Tuning a minibinder against a phage antirepressor protein

The target is a phage antirepressor KilAC domain-containing protein from Gammaproteobacteria, possibly just one domain of it: MNRDLNQAAAVLGIGPRKLRDQLRERGIINHQGELACRYRDKGHLYTETRSRWNKAIKGWSHYGVVIVTEAGIGWLAQQLAKPIVQKDAA

The starting design is a 92-residue minibinder: DVLVRFLAMFELSPRDPGDDDDRVREVPVAVFRRDGRLFVRVEAGGRTHTARFDRNRVARRNLELDDRRVDLRVSLDEDGDDTTLSVSFPPQ

In silico complex, binder last:
Amino acid sequence: MNRDLNQAAAVLGIGPRKLRDQLRERGIINHQGELACRYRDKGHLYTETRSRWNKAIKGWSHYGVVIVTEAGIGWLAQQLAKPIVQKDAA
Amino acid sequence: DVLVRFLAMFELSPRDPGDDDDRVREVPVAVFRRDGRLFVRVEAGGRTHTARFDRNRVARRNLELDDRRVDLRVSLDEDGDDTTLSVSFPPQ
Repeated sequence: MNRDLNQAAAVLGIGPRKLRDQLRERGIINHQGELACRYRDKGHLYTETRSRWNKAIKGWSHYGVVIVTEAGIGWLAQQLAKPIVQKDAA
Repeated sequence: DVLVRFLAMFELSPRDPGDDDDRVREVPVAVFRRDGRLFVRVEAGGRTHTARFDRNRVARRNLELDDRRVDLRVSLDEDGDDTTLSVSFPPQ
């Protein structure tokens, strides 16, 4: 079963905002929430393109959403258990 | 009748280990209606691929993109005036 980050956060037992903060801090997503290139094609995470009808502008809006695979749930649990190594956090 | 056109993103790992080159392919996608049914059309690898939405508002097609076998998945969610199309190329 593939999940968006809100659903993945629920399965991992943490808040969705905290999950996104962790993914940014670890470099898994960038500050705009996009999947970092080194984590693509690994079978854990991928991007889904969405197009939503926007009633206010009478047009379609397009955006990307990070999706977590079943294997990705276990992988994320392992990543989140690891300490974060940051140059600036000395 | 074409209802929407957009570019879906197909994201690839860097070609070489240690290369941070961002490899994204923009895949033209169109959703259209014909004979009262909904279809999606995708242009990939110099070919046009078509898939029909099923009763669950999902269209699927296995195709080759950048030398990989990927599953195209398109879903349609309608809620009142709100319509959301989701396009992905899940890994196999």

The site centres on a target strand running from Tyr46 to Trp53. Binder strand 7 pairs with it through backbone hydrogen bonds, while binder strand 1 lies against target Thr47, Thr49, Trp60 and His62. Nearby, target Arg40 and Asp41 form a charged patch where a helix gives way to a loop.

All structures and outcomes here are computed, not measured. Each round applies one or two substitutions to the running best and compares the result with it. Residues belong to the binder unless labelled as the target's.

1. Met9Arg changes a strand 1 residue whose backbone hydrogen-bonds to target Thr49. The substitution is predicted to help binding and joins the running best. Arg9 keeps that bond but places a positive charge near target Arg40. Like charges normally repel, so the contacts do not explain the gain.

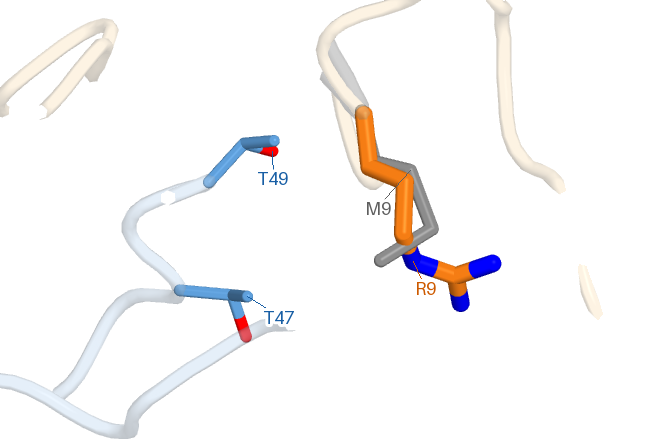
Met9Arg beside target Thr47 and Thr49, with the old side chain gray, the new one orange and target residues blue. Only one of the repeated predictions is pictured each time, with dashes for its possible hydrogen bonds; only those that persist from model to model count as bonds in the text.

2. Asp22Glu lengthens a loop residue that forms a salt bridge with target Arg40. For predicted binding, this is detrimental, and Asp22 stays. Glu22 still makes the bridge, but Ser13 loses its backbone hydrogen bond and packing with target Asp41. Accommodating the longer acid may shift the neighbouring contacts.

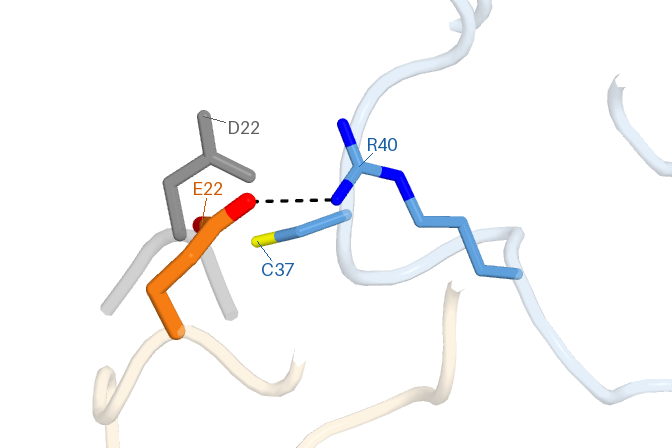
Asp22Glu with target Cys37 and Arg40.

3. Val2Glu puts an acid near the start of strand 1, where valine has no lasting contact with the target. It is predicted to be neutral for binding and is not kept. Glu2 finds no steady partner either, which probably explains the indifference.

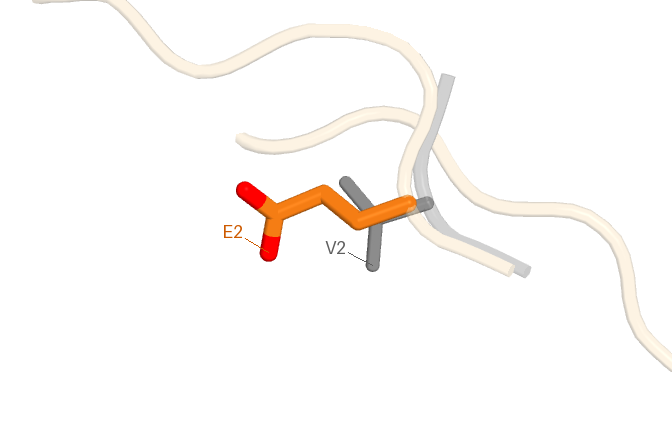
Val2Glu, with no target residue near enough to draw.

4. Asp22Glu + Thr84Ile alters the loop's bridge to target Arg40 and a strand 7 residue resting on target Arg50. The verdict is a predicted loss, and neither is kept. Glu22 retains the bridge and reaches target Cys37, while Ile84 touches target Arg50 and Arg52. Asp79 and Asp82 also gain contacts, but Phe6, Ala8 and Ser13 each lose some packing, perhaps a poor trade. Since Asp22Glu hurts alone, the effect of Ile84 is unclear.

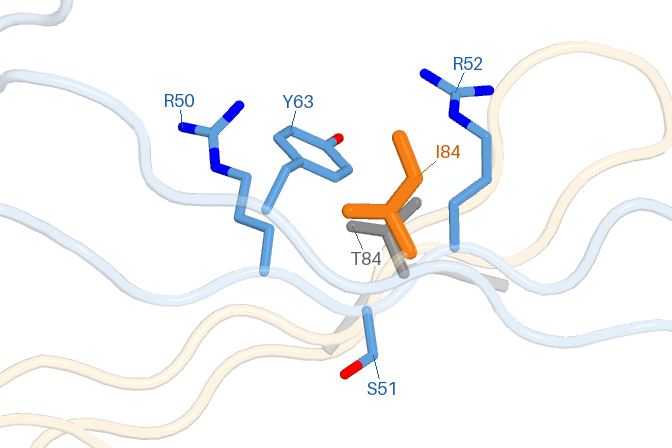
Thr84Ile with target Arg50, Ser51, Arg52 and Tyr63.

5. Arg9His replaces the arginine that sits near target Arg40 and bonds through its backbone to target Thr49. Predicted binding drops, so Arg9 remains. Histidine preserves the bond and removes the apparent charge conflict. Arginine thus outperforms both methionine and histidine for reasons the contacts do not reveal.

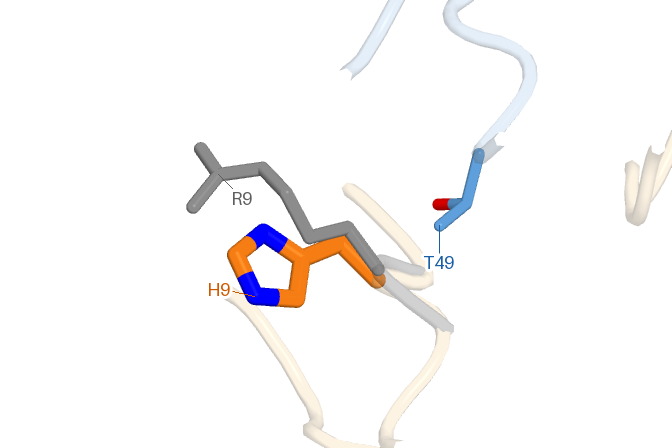
Arg9His with target Thr49.

6. Leu12Glu + Leu85Val changes both interface strands. The backbone of Leu12 bonds to target Arg40, while Leu85 pairs with target Ser51 and leans on target Trp60. Together the substitutions help predicted binding, and both enter the running best. The backbone bonds survive, though the shorter Val85 gives up the tryptophan contact. Valine's preference for strands may steady the pairing, but neither substitution can be credited separately.

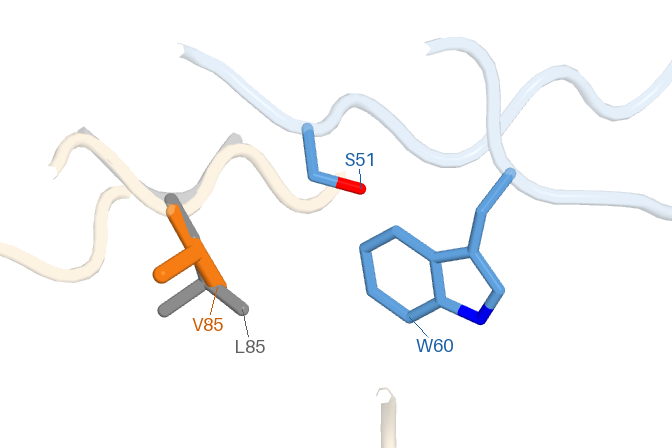
Leu85Val with target Ser51 and Trp60.

7. Glu11Arg + Ser88Leu replaces two polar residues. Glu11 forms a salt bridge with target Arg40 and a hydrogen bond with target Thr47, and Ser88 lies against target Tyr46 and Glu48. For modelled binding, the pair is strongly detrimental and is discarded. The binder can no longer be placed reliably on the target. Reversing the charge beside target Arg40 is a likely cause, although the bulkier Leu88 may contribute.

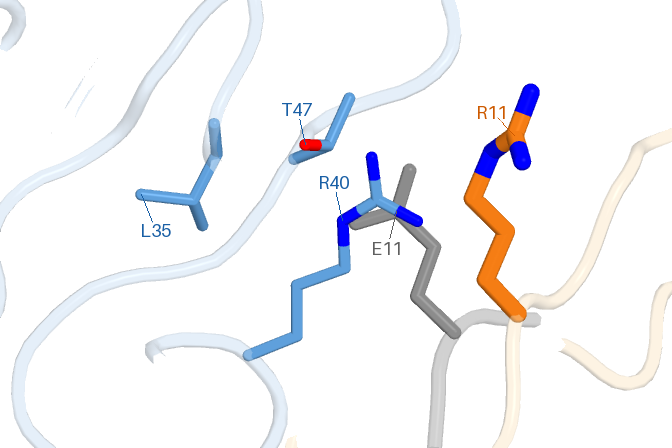
Glu11Arg with target Leu35, Arg40 and Thr47.

8. Arg23Asp + Arg68Tyr swaps out two arginines: Arg23 on strand 2 grazes target Arg40, and Arg68 on strand 6 forms a salt bridge with target Asp41. The pair is predicted to be detrimental to binding, so both arginines stay. Asp23 only brushes target Cys37 and Arg40, Tyr68 has no stable partner, and Glu12 loses its backbone bond to target Arg40. The missing salt bridge is a plausible cause, though it is not tested alone.

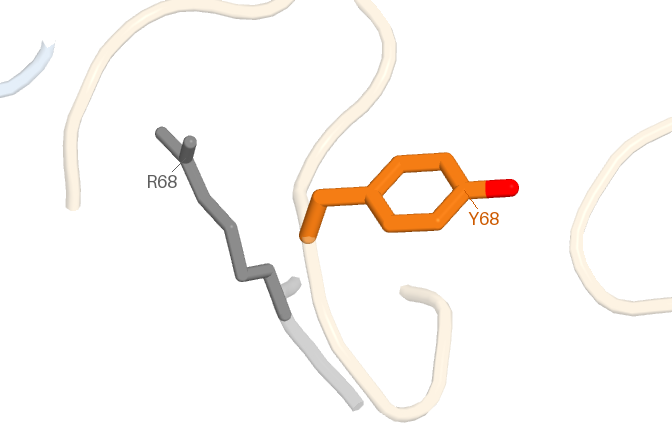
Arg68Tyr, with the old binder laid onto the new pose and no target residue near enough to draw.

9. Glu11Gln + Ser13Thr changes the acid that engages target Arg40 and Thr47, along with a loop serine that hydrogen-bonds to target Asp41 and the backbone of target Arg40. The verdict is a large predicted loss, and the running best stands. Gln11 keeps its packing and hydrogen bond but, being neutral, makes no salt bridge. Thr13 touches target Asp41 without either of serine's bonds. Both losses probably loosen the hold on the charged patch.

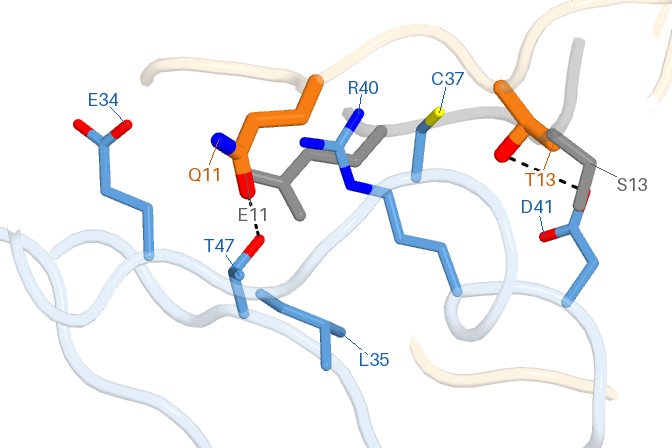
Glu11Gln + Ser13Thr with target Glu34, Leu35, Cys37, Arg40, Asp41 and Thr47.

10. Glu11Asp shortens the acid spanning target Arg40 and Thr47 by one carbon. Predicted binding falls, and Glu11 is retained. Asp11 makes both the salt bridge and the hydrogen bond, but it no longer packs against target Thr47, and Glu12 loses its backbone bond to target Arg40. Reach appears to matter here as well as charge.

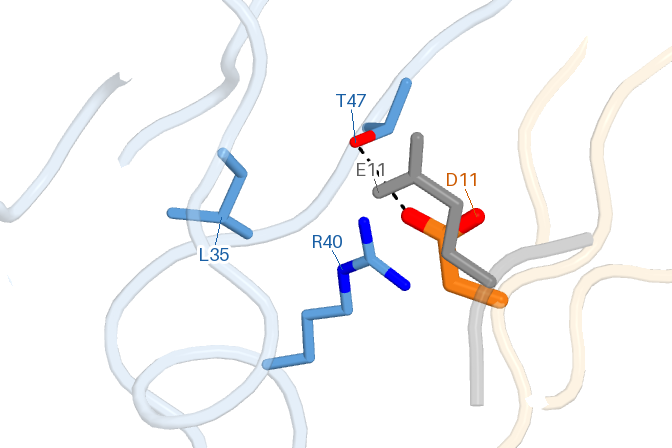
Glu11Asp with target Leu35, Arg40 and Thr47.

11. Ser13Thr, now alone, adds a methyl group to the serine bonded to target Arg40 and Asp41. It hurts predicted binding and is set aside. Thr13 again loses both hydrogen bonds, and the bridge from Arg68 to target Asp41 also goes. A branched side chain may fit this loop poorly. The loss is smaller than in round 9, suggesting that Glu11Gln adds its own cost there.

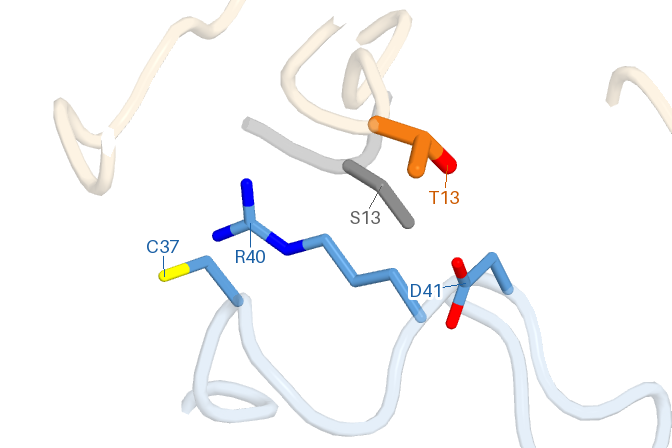
Ser13Thr with target Cys37, Arg40 and Asp41.

12. Thr83Ile alters a strand 7 residue that pairs with the backbone of target Trp53 and rests against target Trp60. For predicted binding, it is severely detrimental, and Thr83 stays. No dependable bound arrangement emerges, leaving no new contacts to interpret. Although a hydrophobic residue might seem suited to two tryptophans, this spot may need threonine's smaller size or its hydroxyl.

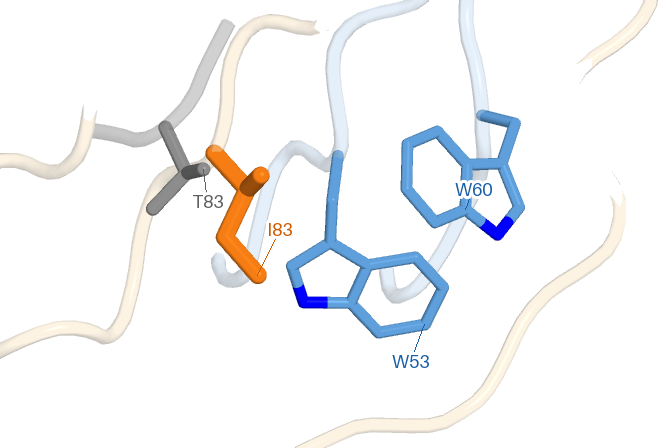
Thr83Ile with target Trp53 and Trp60.

13. Glu11Lys + Pro91Asn replaces the acid facing target Arg40 and Thr47, plus a proline lying against target Gly43, Tyr46 and Thr69. The pair is expected to be highly detrimental to binding and is dropped. The binder's placement again becomes uncertain. As in round 7, repulsion from target Arg40 is a reasonable suspect, but losing the rigid proline could matter too.

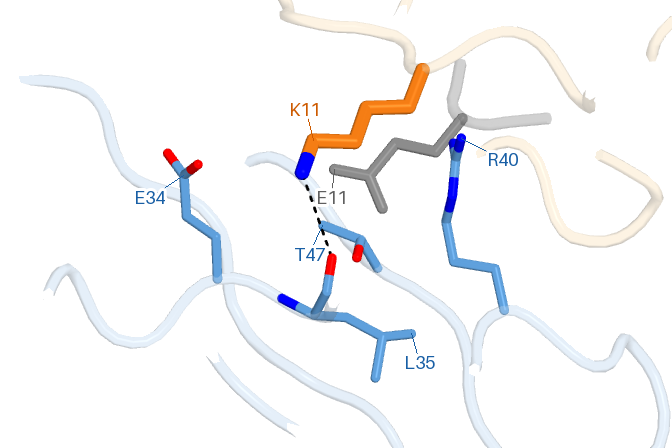
Glu11Lys with target Glu34, Leu35, Arg40 and Thr47.

14. Glu12Met puts an uncharged, flexible side chain on a residue whose backbone bonds to target Arg40. Predicted binding rises, and Met12 joins the running best. That bond persists, while Ser13 loses its hydrogen bond to the backbone of target Arg40. Removing a negative charge near target Asp41 might help, but the contacts themselves do not account for the improvement.

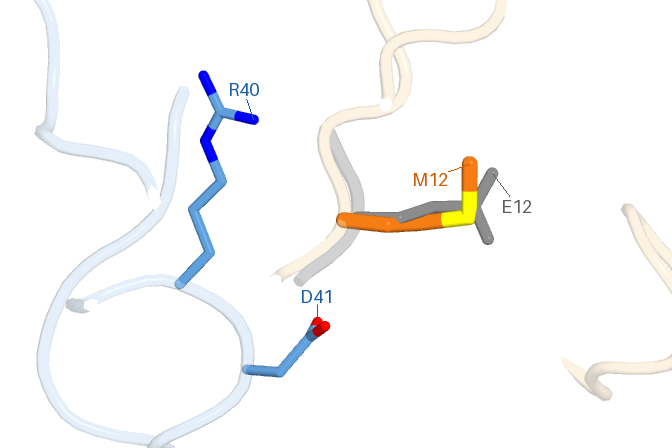
Glu12Met with target Arg40 and Asp41.

15. Ser13Val changes a serine that now packs against target Arg40 and Asp41, bonding to the latter through both backbone and side chain. The substitution is predicted to hurt binding, so Ser13 remains. Valine keeps the packing but neither bond. The links from Arg68 to target Asp41 and from Ser86 to target Glu48 also disappear. Since threonine has a hydroxyl and still falls short, branching may be the shared problem.

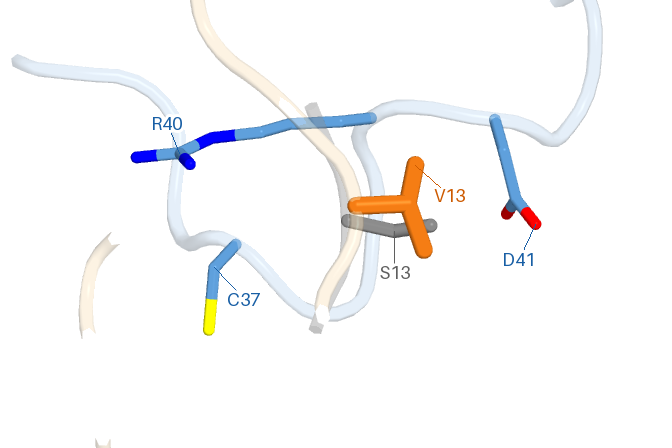
Ser13Val with target Cys37, Arg40 and Asp41.

16. Leu3Glu + Ala8Ile changes strand 1, where the backbone of Leu3 bonds to target Trp60 and Ala8 just skims target Thr49. For computed binding, the pair is very detrimental, and neither is kept. Ile8 now packs against target Thr49, but Phe6 loses that contact, Glu3 disengages from the target, and Glu11 stops packing against target Thr47. Either substitution, or both, may shift how the strand sits.

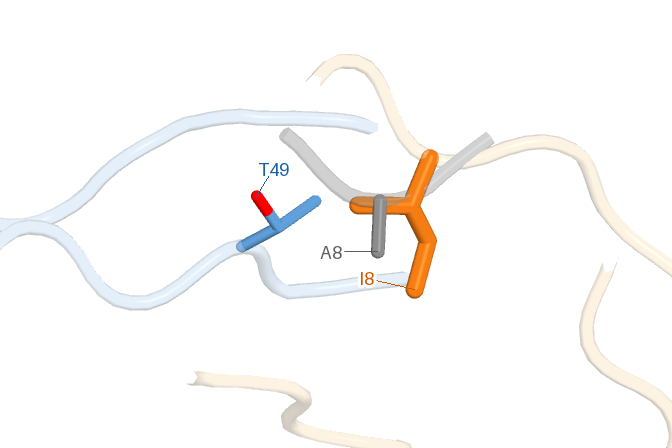
Ala8Ile with target Thr49.

17. Asp19Pro introduces a proline at a loop position in only glancing contact with target Cys37. It is predicted to be strongly detrimental to binding, and Asp19 stays. Pro19 has no persistent target contact, but so small a change hardly explains so large a loss. Proline restricts the backbone and may reshape the loop region that presents Ser13 and Asp22.

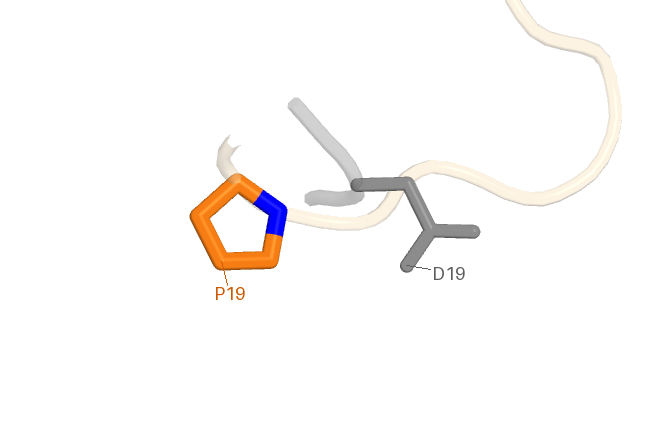
Asp19Pro, with no target residue near enough to draw.

The overall best is the design from round 14. It carries Met9Arg + Leu12Met + Leu85Val, has a confidently modelled interface, and is predicted to bind far better than the start.

Its sequence is: DVLVRFLARFEMSPRDPGDDDDRVREVPVAVFRRDGRLFVRVEAGGRTHTARFDRNRVARRNLELDDRRVDLRVSLDEDGDDTTVSVSFPPQ

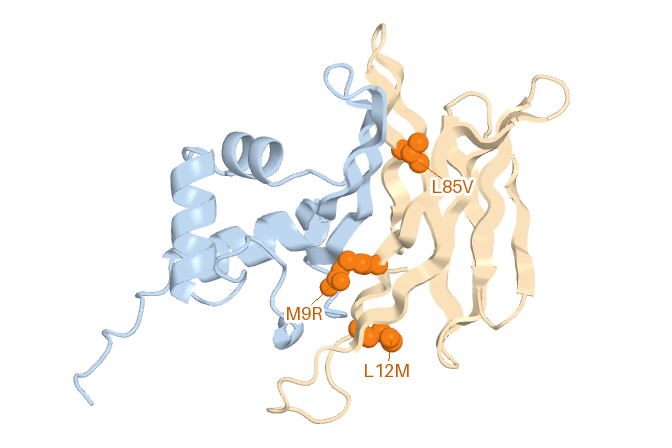
The whole final complex, with the target pale blue, the binder pale orange and side chains that differ from the start as orange spheres.

What does this target want from a binder? The predictions favor a paired strand, with binder positions 83, 85 and 87 bonding to the backbones of target Trp53, Ser51 and Thr49. Threonine is much preferred to isoleucine at 83, and valine is compatible with the pairing at 85. Around this strand, the best model sets Val4 against target Trp60, Phe6 against target Thr49 and His62, and Pro90 and Pro91 against target Tyr46, though none of these is tested alone.

At target Arg40 and Asp41, the predictions favor complementary side chains of particular sizes: glutamate at 11, aspartate at 22, a small unbranched serine at 13 and probably arginine at 68. The two acids are not interchangeable, even when the salt bridge survives. Arginine at 9 and methionine at 12 are also favored, although both bond through their backbones and their advantage is unexplained.

The same predictions argue against branching at 13, proline at 19, the combination Leu3Glu + Ala8Ile and, on the evidence of paired substitutions, a neutral or positive residue at 11. They favor preserving the existing network of bonds and packing over adding a contact that disturbs it.